Side-chain swaps in a nanobody modelled against an S1 RNA-binding domain-containing protein

The target was an S1 RNA-binding domain-containing protein from Coprobacillaceae, with the sequence: MEHRVKVGDIIDVTITGIQPYGAFASLPDHSSGLIHISEISDKFVRSVESFVHVGESIRVKVIDIDEVTHQAKLSLKAMHSAKESTKRA

The starting nanobody, numbered sequentially along its chain, was: QVQLQESGGGLVQAGGSLRLSCAGSGRLSNSYVVAWFRQAPGKEREFVSSISGVWGDIVYRDSVKGRFTIARDNAANAVYLQMNSLKPEDTAVYYCAAFHMPTGEYYWGQGTQVTVSS

The two are predicted to dock like this:
Amino acid sequence: MEHRVKVGDIIDVTITGIQPYGAFASLPDHSSGLIHISEISDKFVRSVESFVHVGESIRVKVIDIDEVTHQAKLSLKAMHSAKESTKRA
Amino acid sequence: QVQLQESGGGLVQAGGSLRLSCAGSGRLSNSYVVAWFRQAPGKEREFVSSISGVWGDIVYRDSVKGRFTIARDNAANAVYLQMNSLKPEDTAVYYCAAFHMPTGEYYWGQGTQVTVSS
């Protein structure tokens, strides 16, 4: 079975780094990705660090993948329409 | 290793324009997120703008939105920051930074001075 990450997938990623423009992540297939600050929330995001932390596992949607670099464009706000909460499951 | 070199800084009157360039010694491929930061005397370095590689997603600090434009030119192996309607509070040393997504490596230029006189 193929388990490559593909566009539209909803996956858990590990945050590996934080910058003012977004959060870098490691995906289950060992590829890298970015949650751009515009994809964190529909509301104005003052600080990426307010939403995610290095080492955190977070559920995101894959909204694009570059075929050449194999990097993923990730969205946290695309999960907003689901029942997301700050509470632990 | 990528070495970054900023250019285009200088002295300009308020309301004026400058275009900063960030050139790489190695290829600034689509694997890099390139960003501009600035630091005024006595202040912490602050984010100005960024452009992602493949997708070209752009972020601006609120105080520069509508006045500054970031663009990537792959043929020239450079990233530009067009700064219009400059204000004295834009006075700072401007730094280019490149983040290599696959490795997590981060590279900084030496900076270029921008001085906006009133």
């Amino acid at each position: 079975m193929e388990h490559r990450v593909k566009v539209g997938d909803i996956i858990d990623v590990t945050i590996t780094g934080i910058q003012p423009y977004g959060a870098f992540a490691s995906l289950p297939d060992h590829s890298s990705g970015l949650i751009h600050i515009s994809e964190i929330s529909d509301k104005f995001v003052r600080s990426v660090e307010s939403f995610v932390h290095v080492g955190e596992s977070i559920r995101v949607k894959v909204i694009d993948i570059d075929e050449v670099t194999h990097q993923a464009k990730l969205s946290l706000k695309a999960m907003h329409s689901a029942k997301e909460s700050t509470k632990r499951a | 290793q990528v070495q970054l070199q900023e250019s285009g800084g200088g002295l300009v009157q308020a309301g004026g324009s400058l275009r900063l360039s960030c050139a790489g010694s190695g290829r600034l491929s689509n694997s890099y997120v390139v960003a501009w930061f600035r630091q005024a005397p006595g202040k912490e370095r602050e984010f100005v703008s960024s452009i992602s590689g493949v997708w070209g997603d752009i972020v601006y600090r609120d105080s520069v939105k509508g006045r500054f434009t970031i663009a990537r030119d792959n043929a020239a192996n450079a990233v530009y920051l067009q700064m219009n309607s400059l204000k004295p509070e834009d006075t700072a040393v401007y730094y280019c930074a490149a983040f290599h997504m696959p490795t997590g490596e981060y590279y900084w230029g030496q900076g270029t001075q921008v001085t906006v006189s009133s």

All structures and effects described here were model predictions, and none was tested experimentally.

The M101H swap in CDR3 was computed to give much weaker binding. The binder's Met101 had lain against target Phe24, Gly33, Leu34 and Gln71, whereas the mutant could not be placed reliably on the target. This largely nonpolar patch probably suited a flexible methionine better than a rigid, polar ring. The starting design remained the parent.

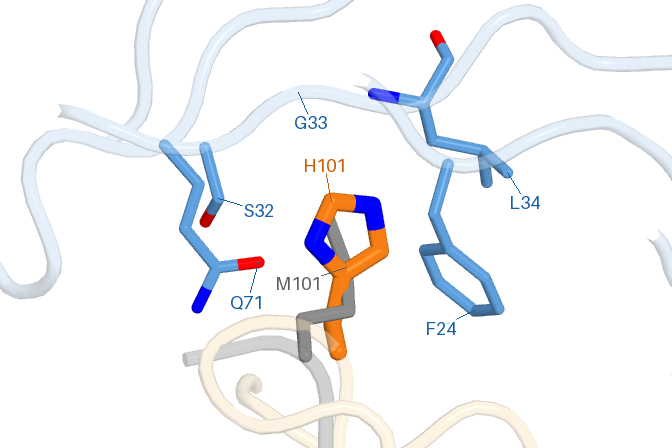
M101H, with the old side chain in gray, the new one in orange and target Phe24, Ser32, Gly33, Leu34 and Gln71 in blue. Each close-up shows one of several predicted models, with close polar atoms joined by dashes; only those that persist from model to model count as bonds in the text.

According to the model, F99Y in CDR3 likely enhanced binding greatly. The binder's Tyr99 rested on target Phe24, as phenylalanine had, and its Met101 gained contact with target Ser32. The added hydroxyl may have helped seat the loop, although these contacts hardly explained so large a gain. This mutant became the parent.

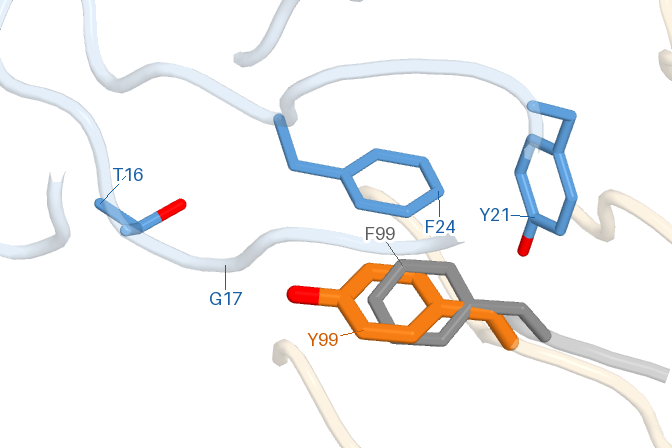
F99Y, shown with target Thr16, Gly17, Tyr21 and Phe24.

For the CDR2 double mutant S50I/W55H, the predicted verdict was a severely impaired binder. In the parent, Ser50 touched target Tyr21, while Trp55 hydrogen-bonded to target Asp64 and lay across Asp64, Ile65, Asp66, Gln71, Ala72 and Lys73. The mutant yielded no dependable complex and was dropped. Histidine may have covered too little surface, or isoleucine may have crowded target Tyr21.

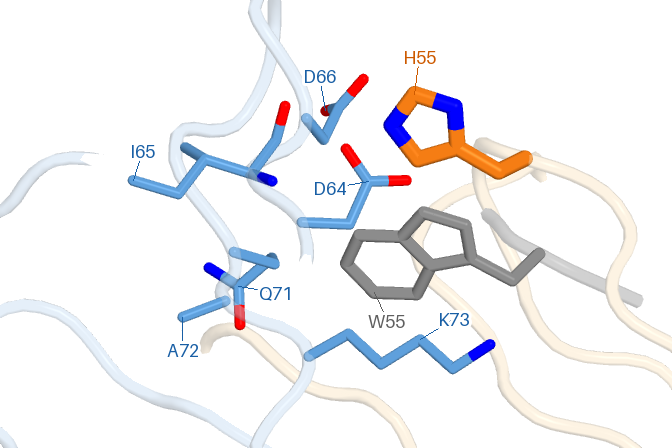
W55H, shown with target Asp64, Ile65, Asp66, Gln71, Ala72 and Lys73.

N30R in CDR1 was a probable wash for predicted binding. The binder's Asn30 had made a backbone hydrogen bond to target Gln71. Arg30 instead formed a salt bridge with target Asp66 and leaned on Val68 and Thr69. The new contacts perhaps only offset the lost bond, and the parent was kept.

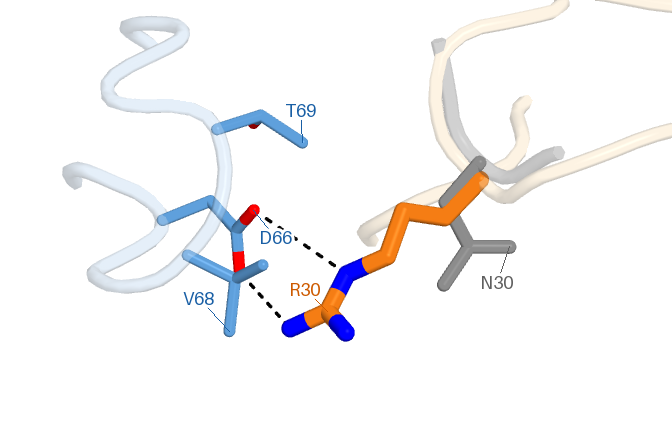
N30R, shown with target Asp66, Val68 and Thr69.

Computed binding was essentially unaltered by D57L in CDR2. The binder's Asp57 had touched target His36 and formed a salt bridge with Lys73; leucine made nonpolar contact with both. The binder's Trp55 traded packing against target Asp64 and Ile65 for Leu34, and its Met101 left target Ser32. Contact with the lysine's hydrocarbon stem may have compensated for the lost charge pair. The swap was not retained.

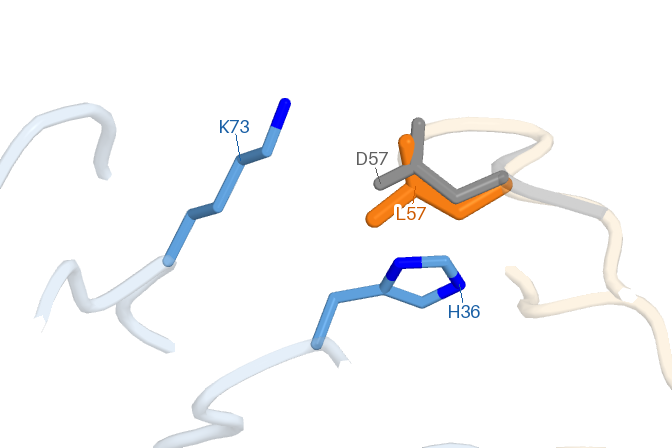
D57L, shown with target His36 and Lys73.

The model indicated that W55M with P102H likely diminished binding sharply. These swaps removed the binder's broadly engaged CDR2 tryptophan and a CDR3 proline that only grazed target Ser32, and no credible binding arrangement emerged. Methionine lacks the indole's flat face and hydrogen-bond donor, making it the likelier cause, but it was not tested alone. The parent stood.

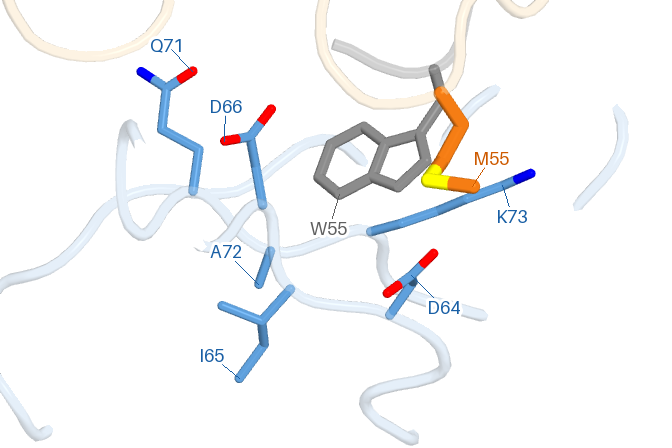
W55M, shown with target Asp64, Ile65, Asp66, Gln71, Ala72 and Lys73.

The V33W/Y99T mutant was judged by the model to be a much poorer binder. In the parent, Val33 of CDR1 sat against target Tyr21 and Phe24, and Tyr99 also met Phe24. The mutant's position on the target was uncertain, and it was discarded. Tryptophan could have overfilled one site, or threonine could have left a gap at the other.

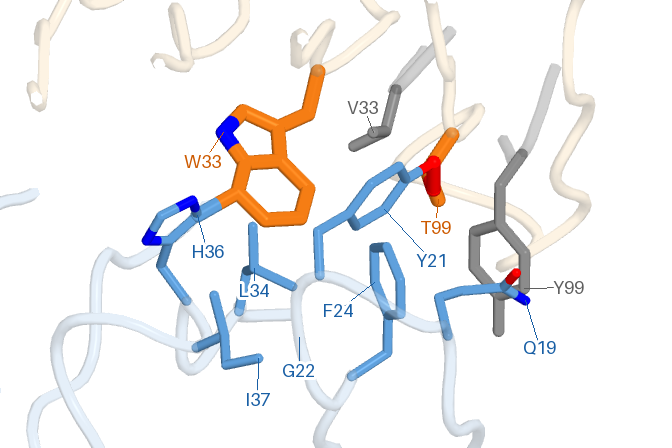
V33W and Y99T, shown with target residues including Gln19, Tyr21, Phe24 and Leu34.

S31T in CDR1 probably made no difference to modelled binding. The hydrogen bond from the binder's Ser31 to target Gln71 gave way to contact between Thr31 and target Thr69. The extra methyl group apparently brought an even exchange, and serine was kept.

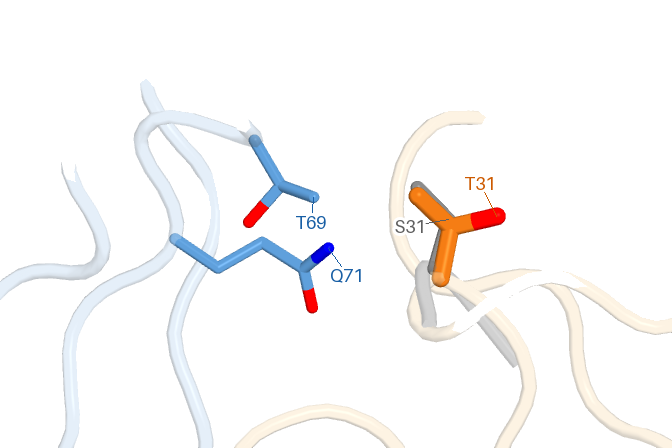
S31T, shown with target Thr69 and Gln71.

N30R combined with V54H was computed to give tighter binding. The binder's Arg30 again exchanged a backbone bond to target Gln71 for a salt bridge with Asp66 and contact with Val68 and Thr69. In CDR2, Val54 had touched target Asp66 and Thr69, while His54 touched only Asp66. Because N30R alone had been neutral, the gain pointed to histidine or to the pairing, perhaps through a more polar setting for the target's carboxylate. Both swaps entered the parent.

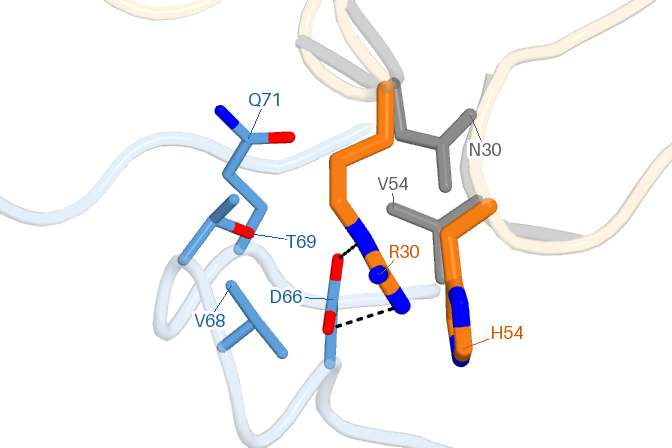
N30R and V54H, shown with target Asp66, Val68, Thr69 and Gln71.

By the model's account, P102D in CDR3 likely strengthened binding. The binder's Pro102 had only brushed target Ser32 and Gln71, whereas Asp102 hydrogen-bonded to both and nestled against Gln71. A carboxylate can accept hydrogen bonds from hydroxyl and amide groups, which plausibly made this marginal position productive. The swap was carried forward.

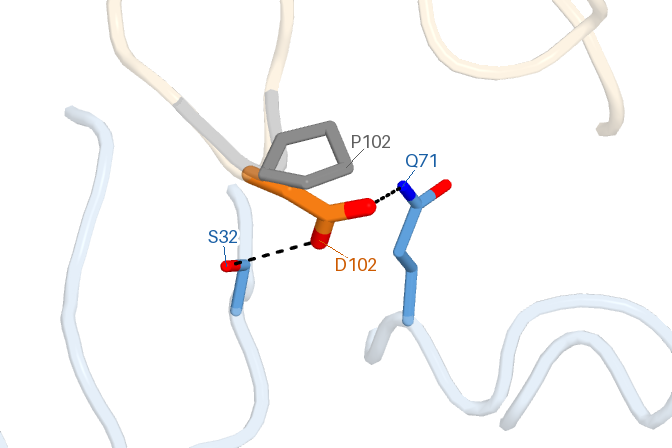
P102D, shown with target Ser32 and Gln71.

The prediction for V59I/Y106R was a greatly impaired binder. In the binder's CDR2, Ile59 kept valine's contacts with target Tyr21 and Ile37 but lost His36, and framework Phe47 parted from target Tyr21. In CDR3, Tyr106 had lain against target Gln19 and hydrogen-bonded to it, while arginine scarcely reached it. Either swap could have been responsible, and neither was kept.

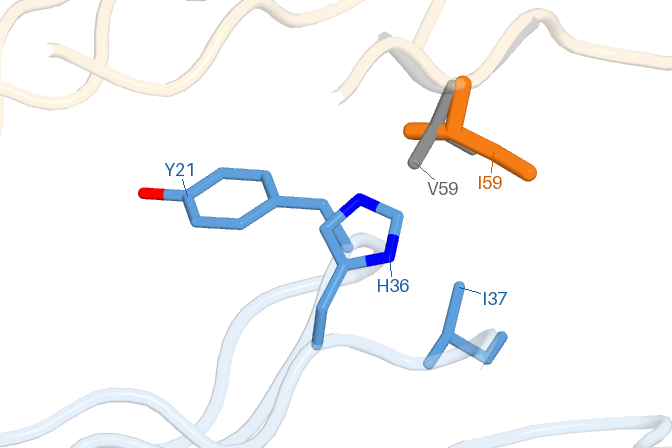
V59I, shown with target Tyr21, His36 and Ile37.

D57E was a probable impairment to computed binding. The binder's Glu57 preserved the salt bridge with target Lys73 and touched both Lys73 and His36, but its neighbor Trp55 lost contact with target Gln71. The longer side chain may have nudged the loop, so matching the charge did not appear sufficient. The parent kept Asp57.

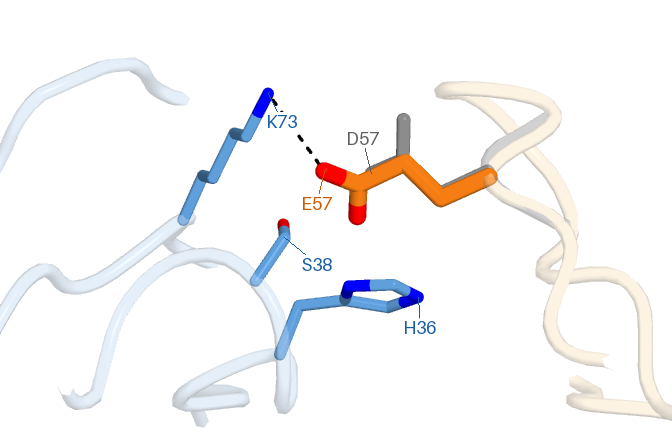
D57E, shown with target His36, Ser38 and Lys73.

The reversion Y99F was computed to give far weaker binding. In this parent, Tyr99 met target Gln19 and Phe24, whereas Phe99 met Gln19 and Tyr21. The binder's Val33 also lost target Phe24, and its Tyr106 lost both hydrogen bond and packing with target Gln19. The hydroxyl thus seemed to hold the ring in a position that supported its neighbors. Tyr99 was retained.

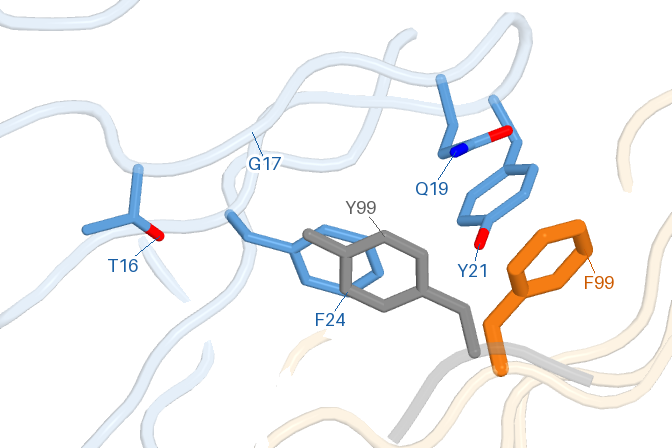
Y99F, shown with target Thr16, Gly17, Gln19, Tyr21 and Phe24.

The model suggested that D57N likely reduced binding substantially. The binder's Asn57 still touched target His36 but no longer engaged Lys73. Since leucine had been tolerated in an earlier parent, lost charge alone was an incomplete explanation; asparagine may have suffered because it offered the lysine neither a charge partner nor nonpolar contact. The parent was unchanged.

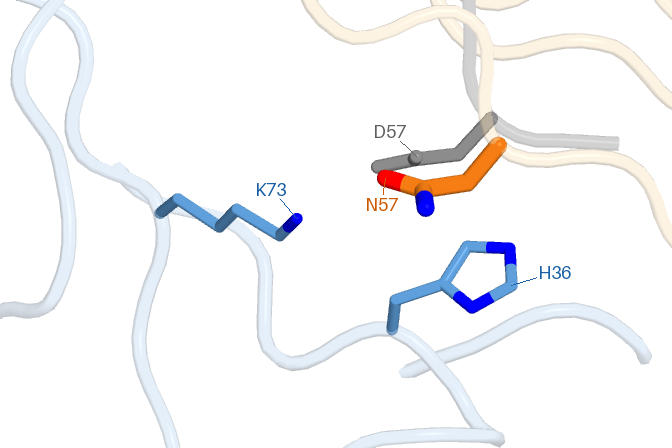
D57N, shown with target His36 and Lys73.

For Y106A, the computed verdict was an impaired binder. Alanine made no lasting contact with the target, giving up the tyrosine's hydrogen bond and packing with Gln19. The binder's Tyr99 picked up a hydrogen bond to target Gln19 and contact with Tyr21, while its Val33 lost target Phe24. This rearrangement apparently compensated only in part, and Tyr106 stayed.

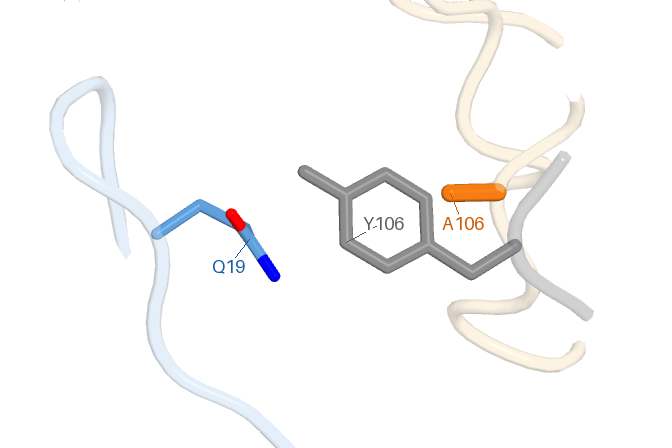
Y106A, shown with target Gln19.

A35L in CDR1 was a probable large setback for predicted binding. The binder's Ala35 had made only glancing contact with target Tyr21, yet the leucine mutant had no trustworthy placement and was set aside. The light contact may have concealed a tight space, either against the target or within the nanobody.

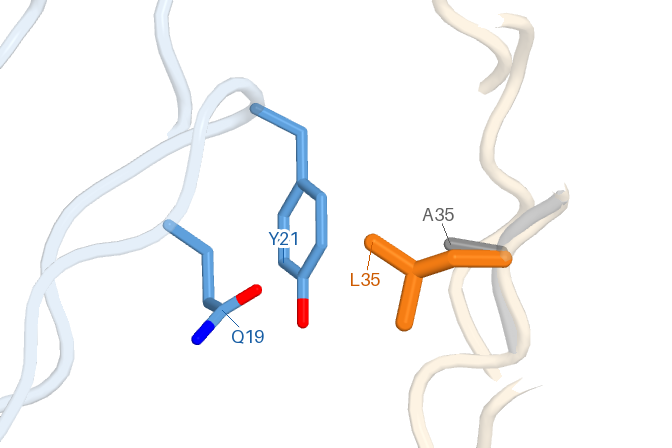
A35L overlaid on the parent's pose, with target Gln19 and Tyr21.

The CDR2 pair W55Q/D57R was computed to bind much more weakly. It removed the binder's tryptophan from the target surface running from Asp64 to Lys73, and replaced the acidic partner of target Lys73 with a positive charge. No convincing complex resulted. Lost packing and charge repulsion were both plausible causes, and the parent was retained.

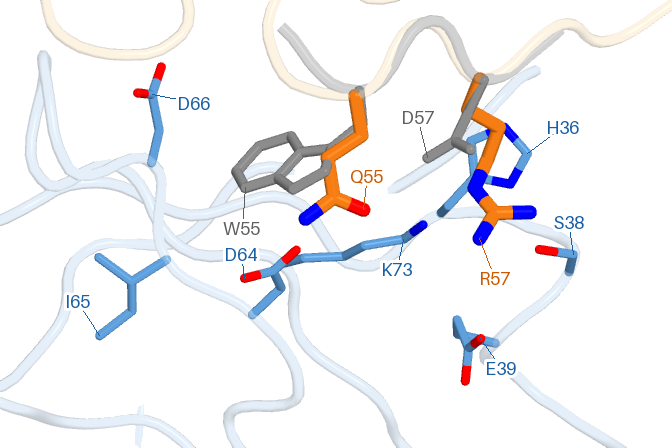
W55Q and D57R overlaid on the parent's pose, with target residues including His36, Asp64, Asp66 and Lys73.

The best design overall carried N30R, V54H, F99Y and P102D. It was predicted to bind far better than the starting nanobody, with a confidently modelled interface.

Its sequence was: QVQLQESGGGLVQAGGSLRLSCAGSGRLSRSYVVAWFRQAPGKEREFVSSISGHWGDIVYRDSVKGRFTIARDNAANAVYLQMNSLKPEDTAVYYCAAYHMDTGEYYWGQGTQVTVSS

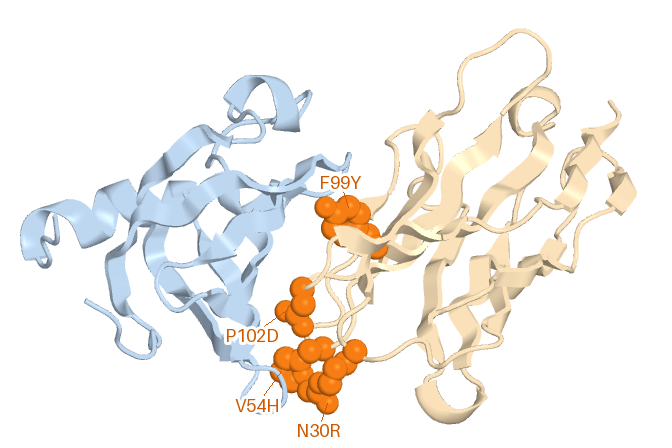
The final complex, with the target in pale blue, the binder in pale orange and the side chains that differ from the start as orange spheres.

Overall, the predictions favored a close fit around target Tyr21 and Phe24. The binder supplied this through compact Val33, Ala35, Ser50 and Val59, framework Phe37 and Phe47 against target Pro20, and flexible Met101 reaching target Leu34. Tyrosine was clearly preferred to phenylalanine at binder position 99, and Tyr106 provided a ring and hydrogen bond for target Gln19. Binder Trp55 made the broadest contact, although it was only ever replaced alongside another swap.

Among polar contacts, the predictions favored binder Asp102 for target Ser32 and Gln71, and Arg30 together with His54 beside target Asp66. Facing target Lys73, binder position 57 did best with a short acid or, in an earlier parent, leucine, while position 31 accepted serine or threonine. The model argued against histidine at binder position 101, glutamate or asparagine at 57, alanine at 106 and leucine at 35. Replacing Trp55 or enlarging binder residue 33, 50 or 59 also looked unfavorable, though that evidence came only from double mutants.